# Editing a nanobody against an EthD domain-containing protein

The target was an EthD domain-containing protein from Acuticoccus.

Target sequence: MITRIGLFDGTIRPGREAAFYAYVWETMLPVWQAFPGLRELDVLTGDSPELGKAYPLVTSFRFDDRAALEAALASPERQTSLEKTRGLLEMFDGRVMHQVLAPLSRP

Starting nanobody, numbered sequentially along the chain: QVQLVESGGGLVQAGGSLRLSCAASGFIEGIVIMAWYRQAPGKEREWVAAINTGDDSTRYADSVKGRFTISRDNAKNTVYLQMNSLKPEDTAVYYCNVMKGVSPFKWVAYWGQGTQVTVSA

Backbone model:
Amino acid sequence: MITRIGLFDGTIRPGREAAFYAYVWETMLPVWQAFPGLRELDVLTGDSPELGKAYPLVTSFRFDDRAALEAALASPERQTSLEKTRGLLEMFDGRVMHQVLAPLSRP
Amino acid sequence: QVQLVESGGGLVQAGGSLRLSCAASGFIEGIVIMAWYRQAPGKEREWVAAINTGDDSTRYADSVKGRFTISRDNAKNTVYLQMNSLKPEDTAVYYCNVMKGVSPFKWVAYWGQGTQVTVSA
Repeated sequence: MITRIGLFDGTIRPGREAAFYAYVWETMLPVWQAFPGLRELDVLTGDSPELGKAYPLVTSFRFDDRAALEAALASPERQTSLEKTRGLLEMFDGRVMHQVLAPLSRP
Repeated sequence: QVQLVESGGGLVQAGGSLRLSCAASGFIEGIVIMAWYRQAPGKEREWVAAINTGDDSTRYADSVKGRFTISRDNAKNTVYLQMNSLKPEDTAVYYCNVMKGVSPFKWVAYWGQGTQVTVSA
């Protein structure tokens, strides 16, 4: 499996926390759930950080392989996600970082 | 676990029609998307159509728009694919797929075993 992690690196603007998460539930999730080839979706919030800061939102998208991931990233669903994310970022001071992860290989 | 069983595949001549069915059973609570995929011999599995269970909005791959219709029967937890104006390039194994919530923060896809569709020239 190949995983694409999204990390919201920053802070939700003061007084916008409820609206931010409502937007995730009502606007982002329907689009994310519909990504073609998606095997698993996790949507999480940061809790007690051991060092540094808690991320207000962490996403994990899992796919069978790199080809499935690339097809999803090229999809109309991904384009809709990019558009809708602009509305989410109006309530957020920071950036979204992405990392593609592969299983640890044995030496 | 949720189980998905496809039916309605078969042999049909070009220009003909078929209607595929997929029945979901078992732990069916939390299904949010129902979809059809297909895989032709020697090709990667491709998405065909999807329906959102909340508002019944539908989406189609460009290659099937205007020819295929996805629909569902909520009471029976069944999704359908009406395939009209079939072409030889529609020949494939057709798979039912659902996206289901398994916890408040996690969604997982489940697959059927597939049903063969063969379109002869």

All structures and effects described here were predicted by a structural model and have not been verified by measurement.

## The loops facing the target's helices and strand

The first round made the edits I33G and V108E in the starting nanobody, which served as the template until a variant surpassed it. Binder I33 had rested on the target's helical Q33 and A34, and V108 on its strand residue E40. The variant's predicted affinity was far lower than the template's, and it could not be placed reliably on the target. Glycine may have removed useful packing, or glutamate may have repelled target E40.

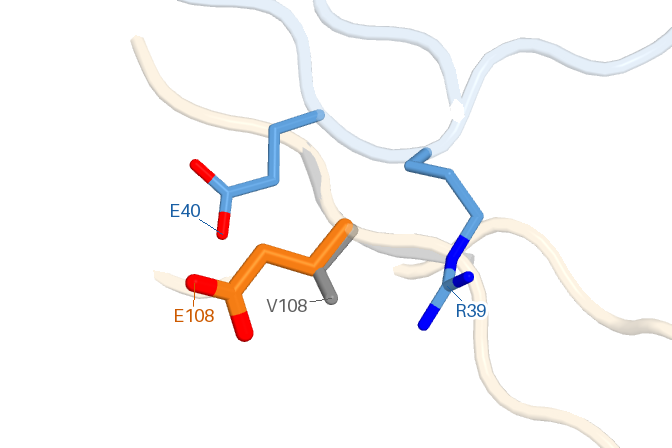
V108E near target R39 and E40, with the old side chain gray, the new one orange and target residues blue. Here and below, any dashes link polar atoms that lie close in one sampled model; a bond that most other predictions lack is treated as absent in the text.

The second round paired I33T, again facing target Q33 and A34, with R59Q. The arginine had lain against target P76 and E77, forming a salt bridge with the latter. Together the edits produced far looser modelled binding, with no dependable pose. Neutral glutamine cannot form a salt bridge and threonine offers less nonpolar surface, so either could have contributed.

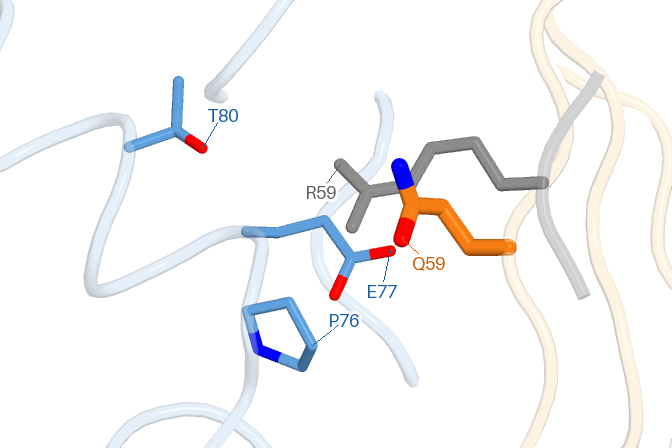
R59Q beside target P76, E77 and T80.

Next came M99P and W107V in CDR3. M99 had touched target L38, while W107 had spanned target W25, L29, Q33, L41 and V43 and hydrogen-bonded to L41, backbone to backbone. The pair shifted predicted binding sharply for the worse, leaving the contacts uncertain. Proline could have distorted the loop's base, and valine could hardly cover the same surface as tryptophan.

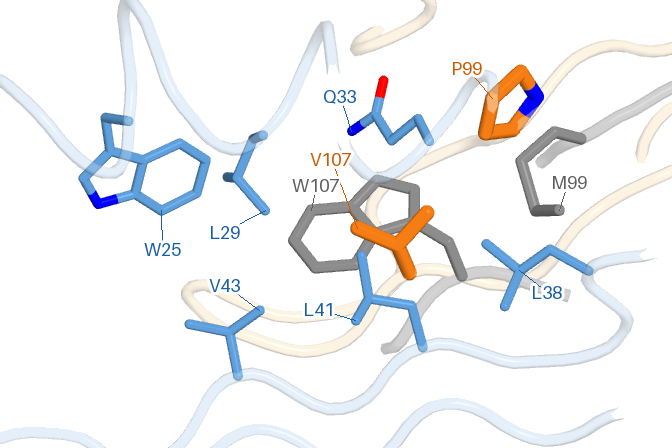
W107V and M99P among target W25, L29, Q33, L38, L41 and V43.

The fourth round combined R59F, at the salt bridge to target E77, with F105Y. F105 had leaned on target L44 and shared a backbone hydrogen bond with target V43. The prediction was no real gain and no real loss, so the template stayed. Y105 kept both interactions, as suits a close relative of phenylalanine, while F59 only grazed target A34 and E77. The salt bridge was apparently dispensable in this combination.

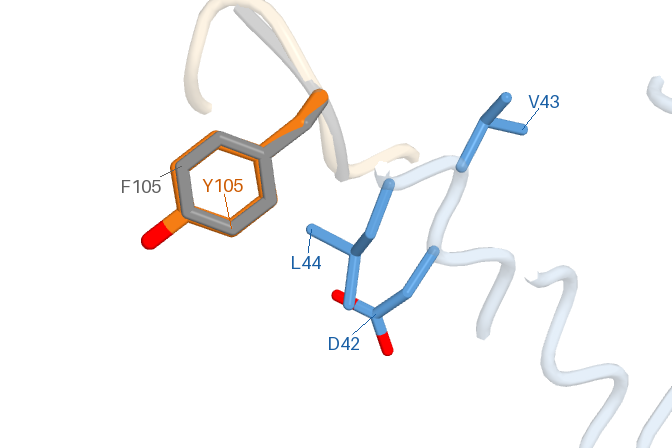
F105Y alongside target D42, V43 and L44.

W107T was then tried alone, at the tryptophan lying between the target's helix and strand. It seemed highly unfavorable to computed binding, and no trustworthy complex emerged. Threonine can make the same backbone hydrogen bond, so the likely loss was the broad ring covering target W25, L29, L41 and V43.

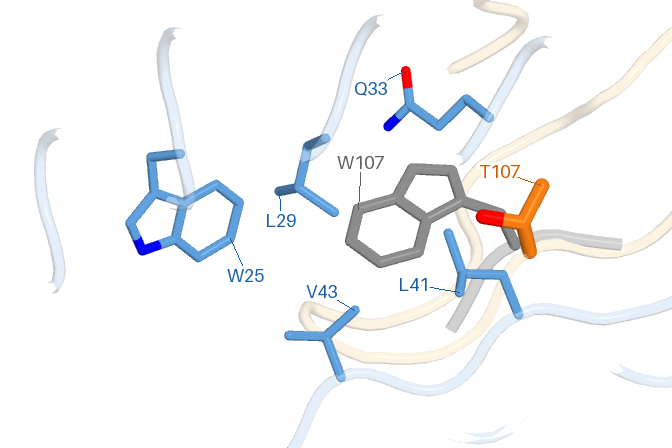
W107T, overlaid on the earlier design's pose, with target W25, L29, Q33, L41 and V43.

The sixth round introduced R59T and F105D, replacing the binder's contacts with target P76 and E77 and with target L44. This form was predicted to perform worse than the template, and its placement was uncertain. Charged aspartate would be a poor neighbor for leucine, though the missing arginine may also have mattered.

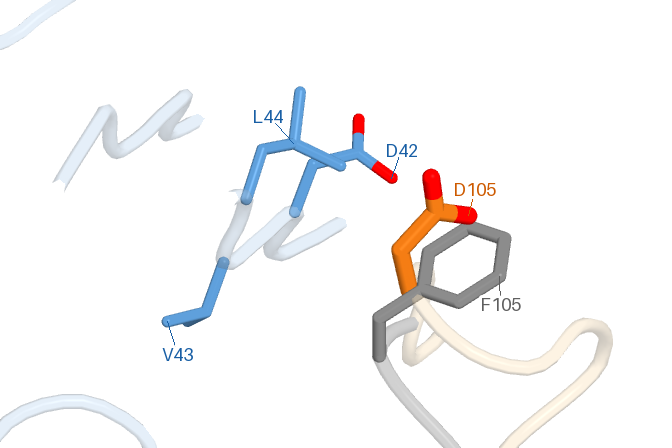
F105D alongside target D42, V43 and L44.

## Around the target's charged residues

The seventh round made V32I and K106H. Binder V32 had touched target Q33, and K106 had formed salt bridges with target E40 and D42. The variant's modelled affinity was much lower, with no convincing pose. Histidine is shorter than lysine and mostly uncharged, so it probably served the acidic pair poorly, although V32I could have shared the blame.

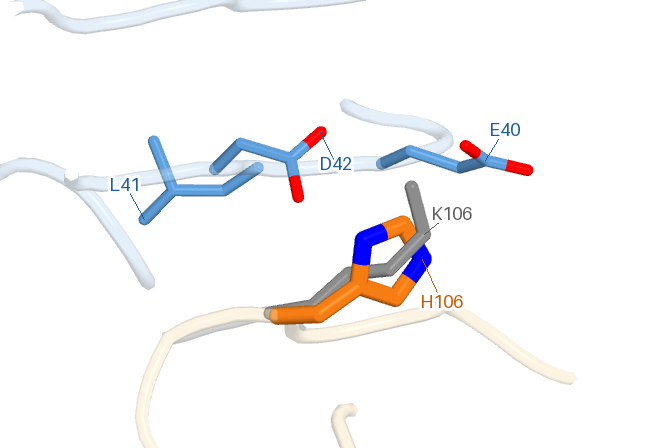
K106H facing target E40, L41 and D42.

A109Q followed, at an alanine that had nestled against target R39 and hydrogen-bonded to its backbone. The edit produced far looser predicted binding, and the new contacts could not be established. Where two backbones run this close, there may have been little room for a longer side chain.

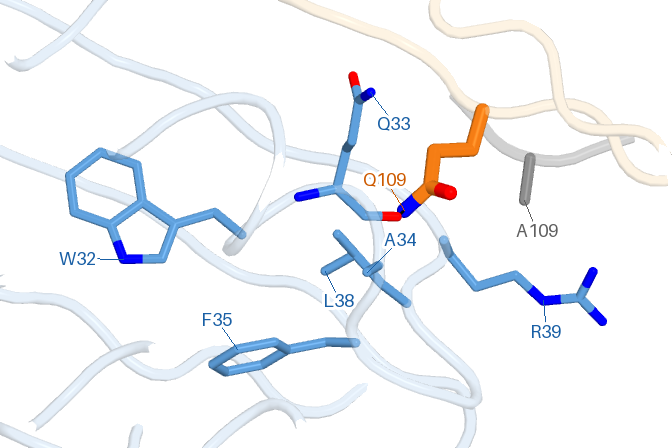
A109Q near target Q33, A34, L38 and R39.

The ninth round joined R59F to K106Y, replacing the charged partners of target E77 and of target E40 and D42. The edits shifted computed binding very unfavorably, without a reliable pose. Because R59F had been tolerated alongside F105Y, suspicion fell on losing the lysine, whose charge tyrosine cannot supply. K106Y was not tested alone, however.

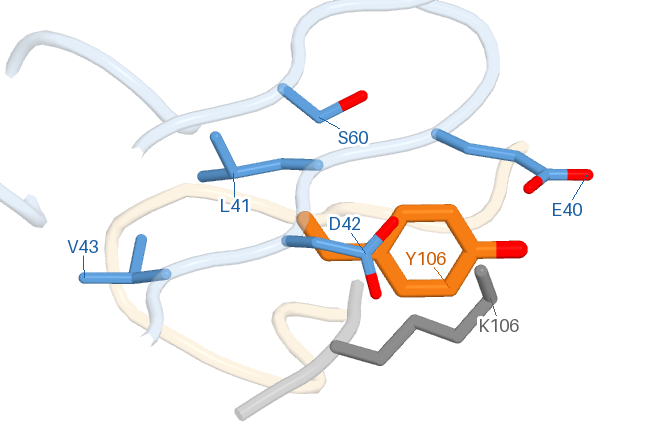
K106Y, overlaid on the earlier design's pose, with target E40, L41, D42, V43 and S60.

R59L then changed only the arginine that had met target P76 and E77. The variant was one to drop, predicted to bind far worse, and its position on the target was unresolved. Losing the salt bridge could not be the whole explanation, given the tolerated R59F and F105Y pair. Perhaps an aromatic ring partly replaced arginine's flat end where leucine could not, or F105Y had compensated.

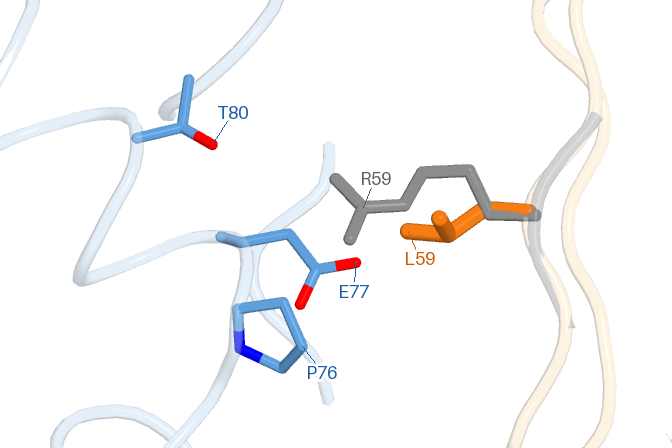
R59L, overlaid on the earlier design's pose, with target P76, E77 and T80.

The eleventh round combined V32I and A109V, enlarging residues that had touched target Q33 and R39, respectively. The pair appeared strongly unfavorable to predicted binding and gave no credible complex, so the starting design remained the template. Crowding at binder position 109 would fit both this result and A109Q, but V32I was never isolated.

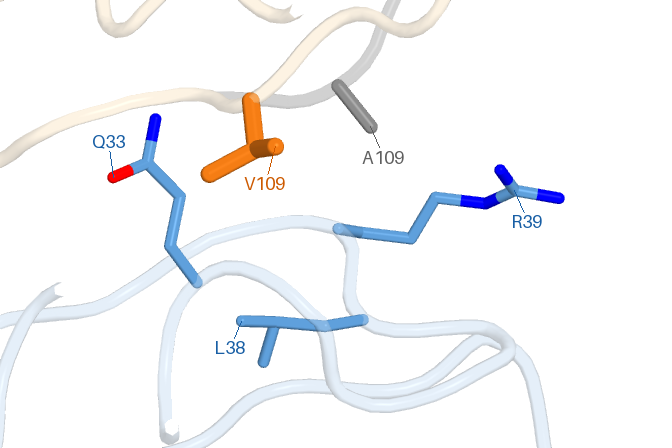
A109V beside target Q33, L38 and R39.

## CDR3 along the target's strand

The twelfth round made F105G and V108K. F105 had contacted target L44 and the backbone of V43, and V108 had lain against target E40. This form was predicted to perform far better than the template and took its place. G105 kept the backbone hydrogen bond but gave up L44, K108 still lay against E40, and binder M99 gained a contact with target Q33. Glycine may have let the loop turn with less strain, and lysine may have suited the acidic surroundings, though it formed no modelled salt bridge. Neither edit could be credited separately.

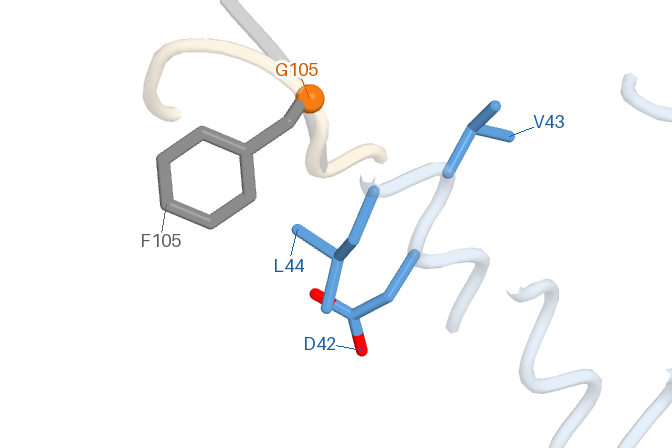
F105G alongside target D42, V43 and L44.

M99F and G101S came next. M99 now touched target Q33 and L38, whereas G101 had no consistent contact with the target. The variant's predicted affinity was higher, and both edits entered the template. F99 kept the methionine's contacts and also reached target E40 and L41, while S101 still had no stable partner. Elsewhere, binder Y37 settled against target G37, and binder E44 came near the like-charged target D65. The ring plausibly filled the space between helix and strand more fully, although serine might have helped by shaping the loop.

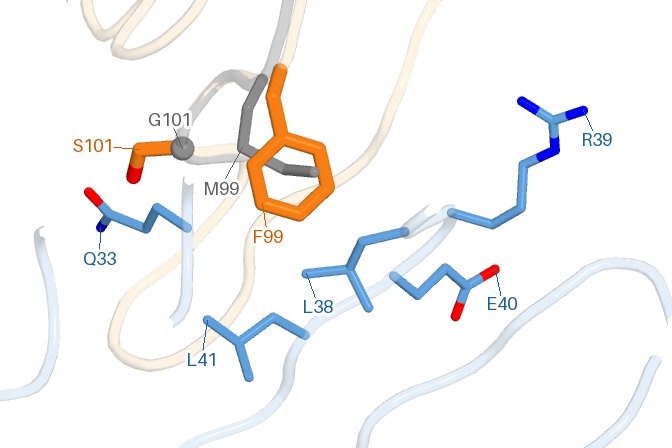
M99F and G101S with target Q33, L38, R39, E40 and L41.

## CDR1 against the target's helix

The fourteenth round tried I33F, at the binder isoleucine resting on target Q33 and A34. The edit produced far looser computed binding than the template's. F33 still touched both residues, so the contacts did not explain the loss. A bulky ring may have fitted awkwardly against the helix.

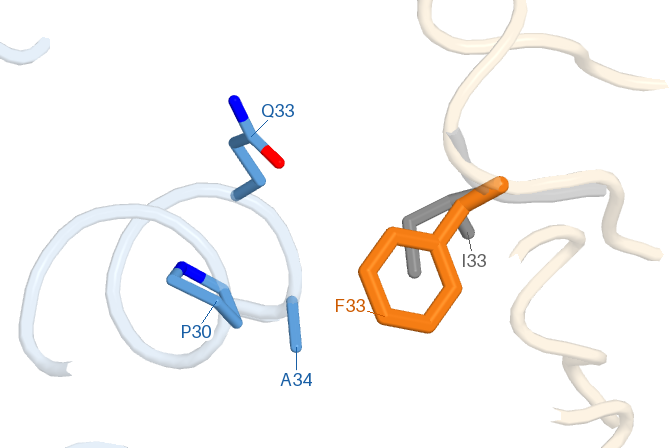
I33F facing target P30, Q33 and A34.

I33V then replaced the same isoleucine, opposite target Q33 and A34. It shifted predicted binding favorably and was carried into the template. V33 only brushed those residues, so added contact there was not the reason. A slightly smaller nonpolar side chain may have eased the fit. Glycine and threonine had fared badly here, though each came with another edit, so there was no support for going smaller still or more polar.

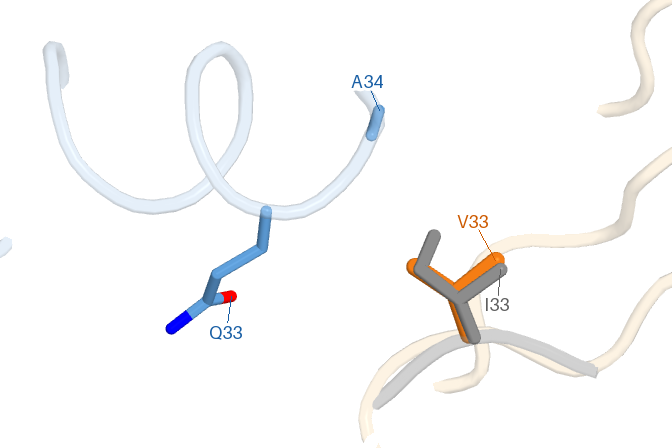
I33V facing target Q33 and A34.

## The CDR3 loop and its neighbors

The sixteenth round made G105F and K108V, restoring the starting residues where glycine had bonded to the backbone of target V43 and lysine had touched target E40. This variant was dropped, as it was expected to bind far worse. It had no dependable pose, which suggested that the intervening edits had not made the glycine and lysine pair redundant.

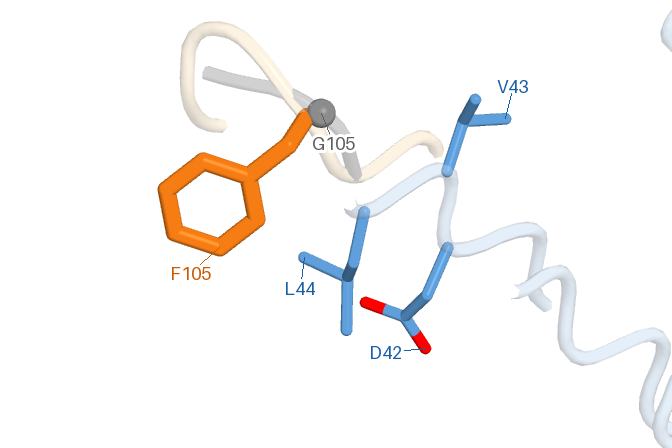
G105F alongside target D42, V43 and L44.

F99P was then combined with G105F. F99 had covered target Q33, L38, E40 and L41, and G105 had held the backbone bond to target V43. The edits seemed very unfavorable to modelled binding, and the interface could not be resolved. Both variants with proline at binder position 99 had done poorly, perhaps through backbone distortion, but the restored F105 could also have been responsible here.

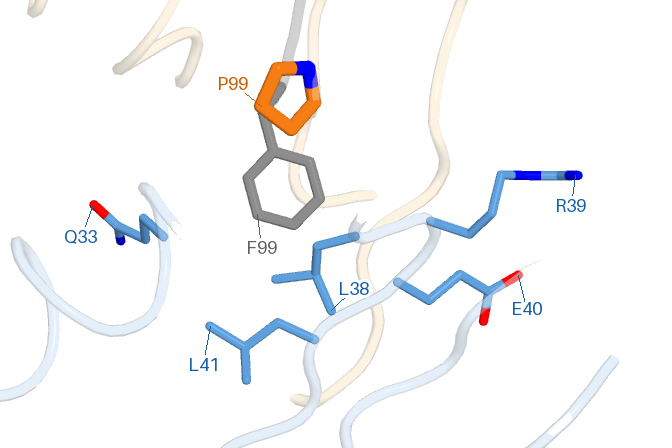
F99P, overlaid on the earlier design's pose, with target Q33, L38, R39, E40 and L41.

The eighteenth round made V32T in CDR1 and N52D in CDR2. V32 had rested on target Q33, while N52 had only skimmed target P30 and A34. This form was predicted to perform far worse than the template and was set aside, with no reliable placement. A new hydroxyl or negative charge may have been costly to shield from water without a partner, though the two effects could not be separated.

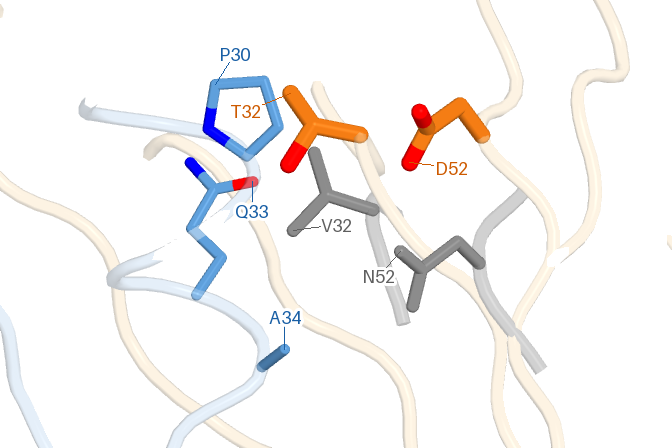
V32T and N52D near target P30, Q33 and A34.

## The interface as a whole

The best design carried I33V, M99F, G101S, F105G and V108K. It was predicted to bind far better than the starting nanobody, and its interface was modelled with confidence.

Final sequence: QVQLVESGGGLVQAGGSLRLSCAASGFIEGIVVMAWYRQAPGKEREWVAAINTGDDSTRYADSVKGRFTISRDNAKNTVYLQMNSLKPEDTAVYYCNVFKSVSPGKWKAYWGQGTQVTVSA

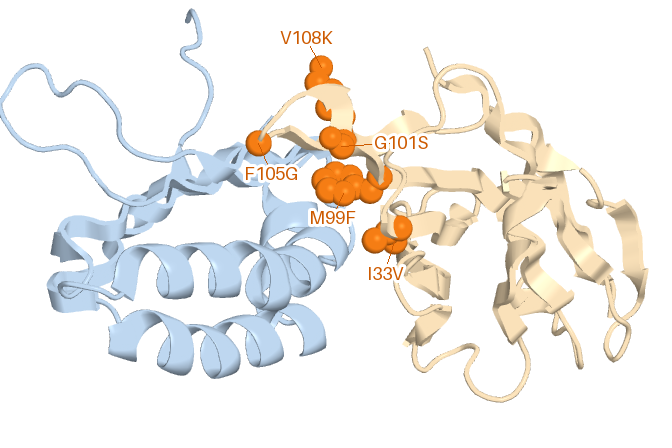
The whole final complex, with the target pale blue, the binder pale orange and side chains that differ from the start as orange spheres.

The predictions favored a CDR3 running along the target's strand, with binder G105, W107 and A109 hydrogen-bonded to the backbones of target V43, L41 and R39. On the binder, they favored a large aromatic at 107 for the hydrophobic patch, a small residue at 109 and, probably, a positive charge at 106 for target E40 and D42. G105 with K108, and F99 with S101, were favored as pairs.

Around that core, the preferred design had compact valines at 32 and 33, framework Y37 and W47 against target G37 and P36, and R59 reaching target E77 and the backbone of A34. Single edits argued against threonine at binder position 107, glutamine at 109, phenylalanine at 33 and leucine at 59. Paired edits cautioned, less directly, against proline at 99, replacing V32 or K106, and adding acidic residues at 52, 105 or 108.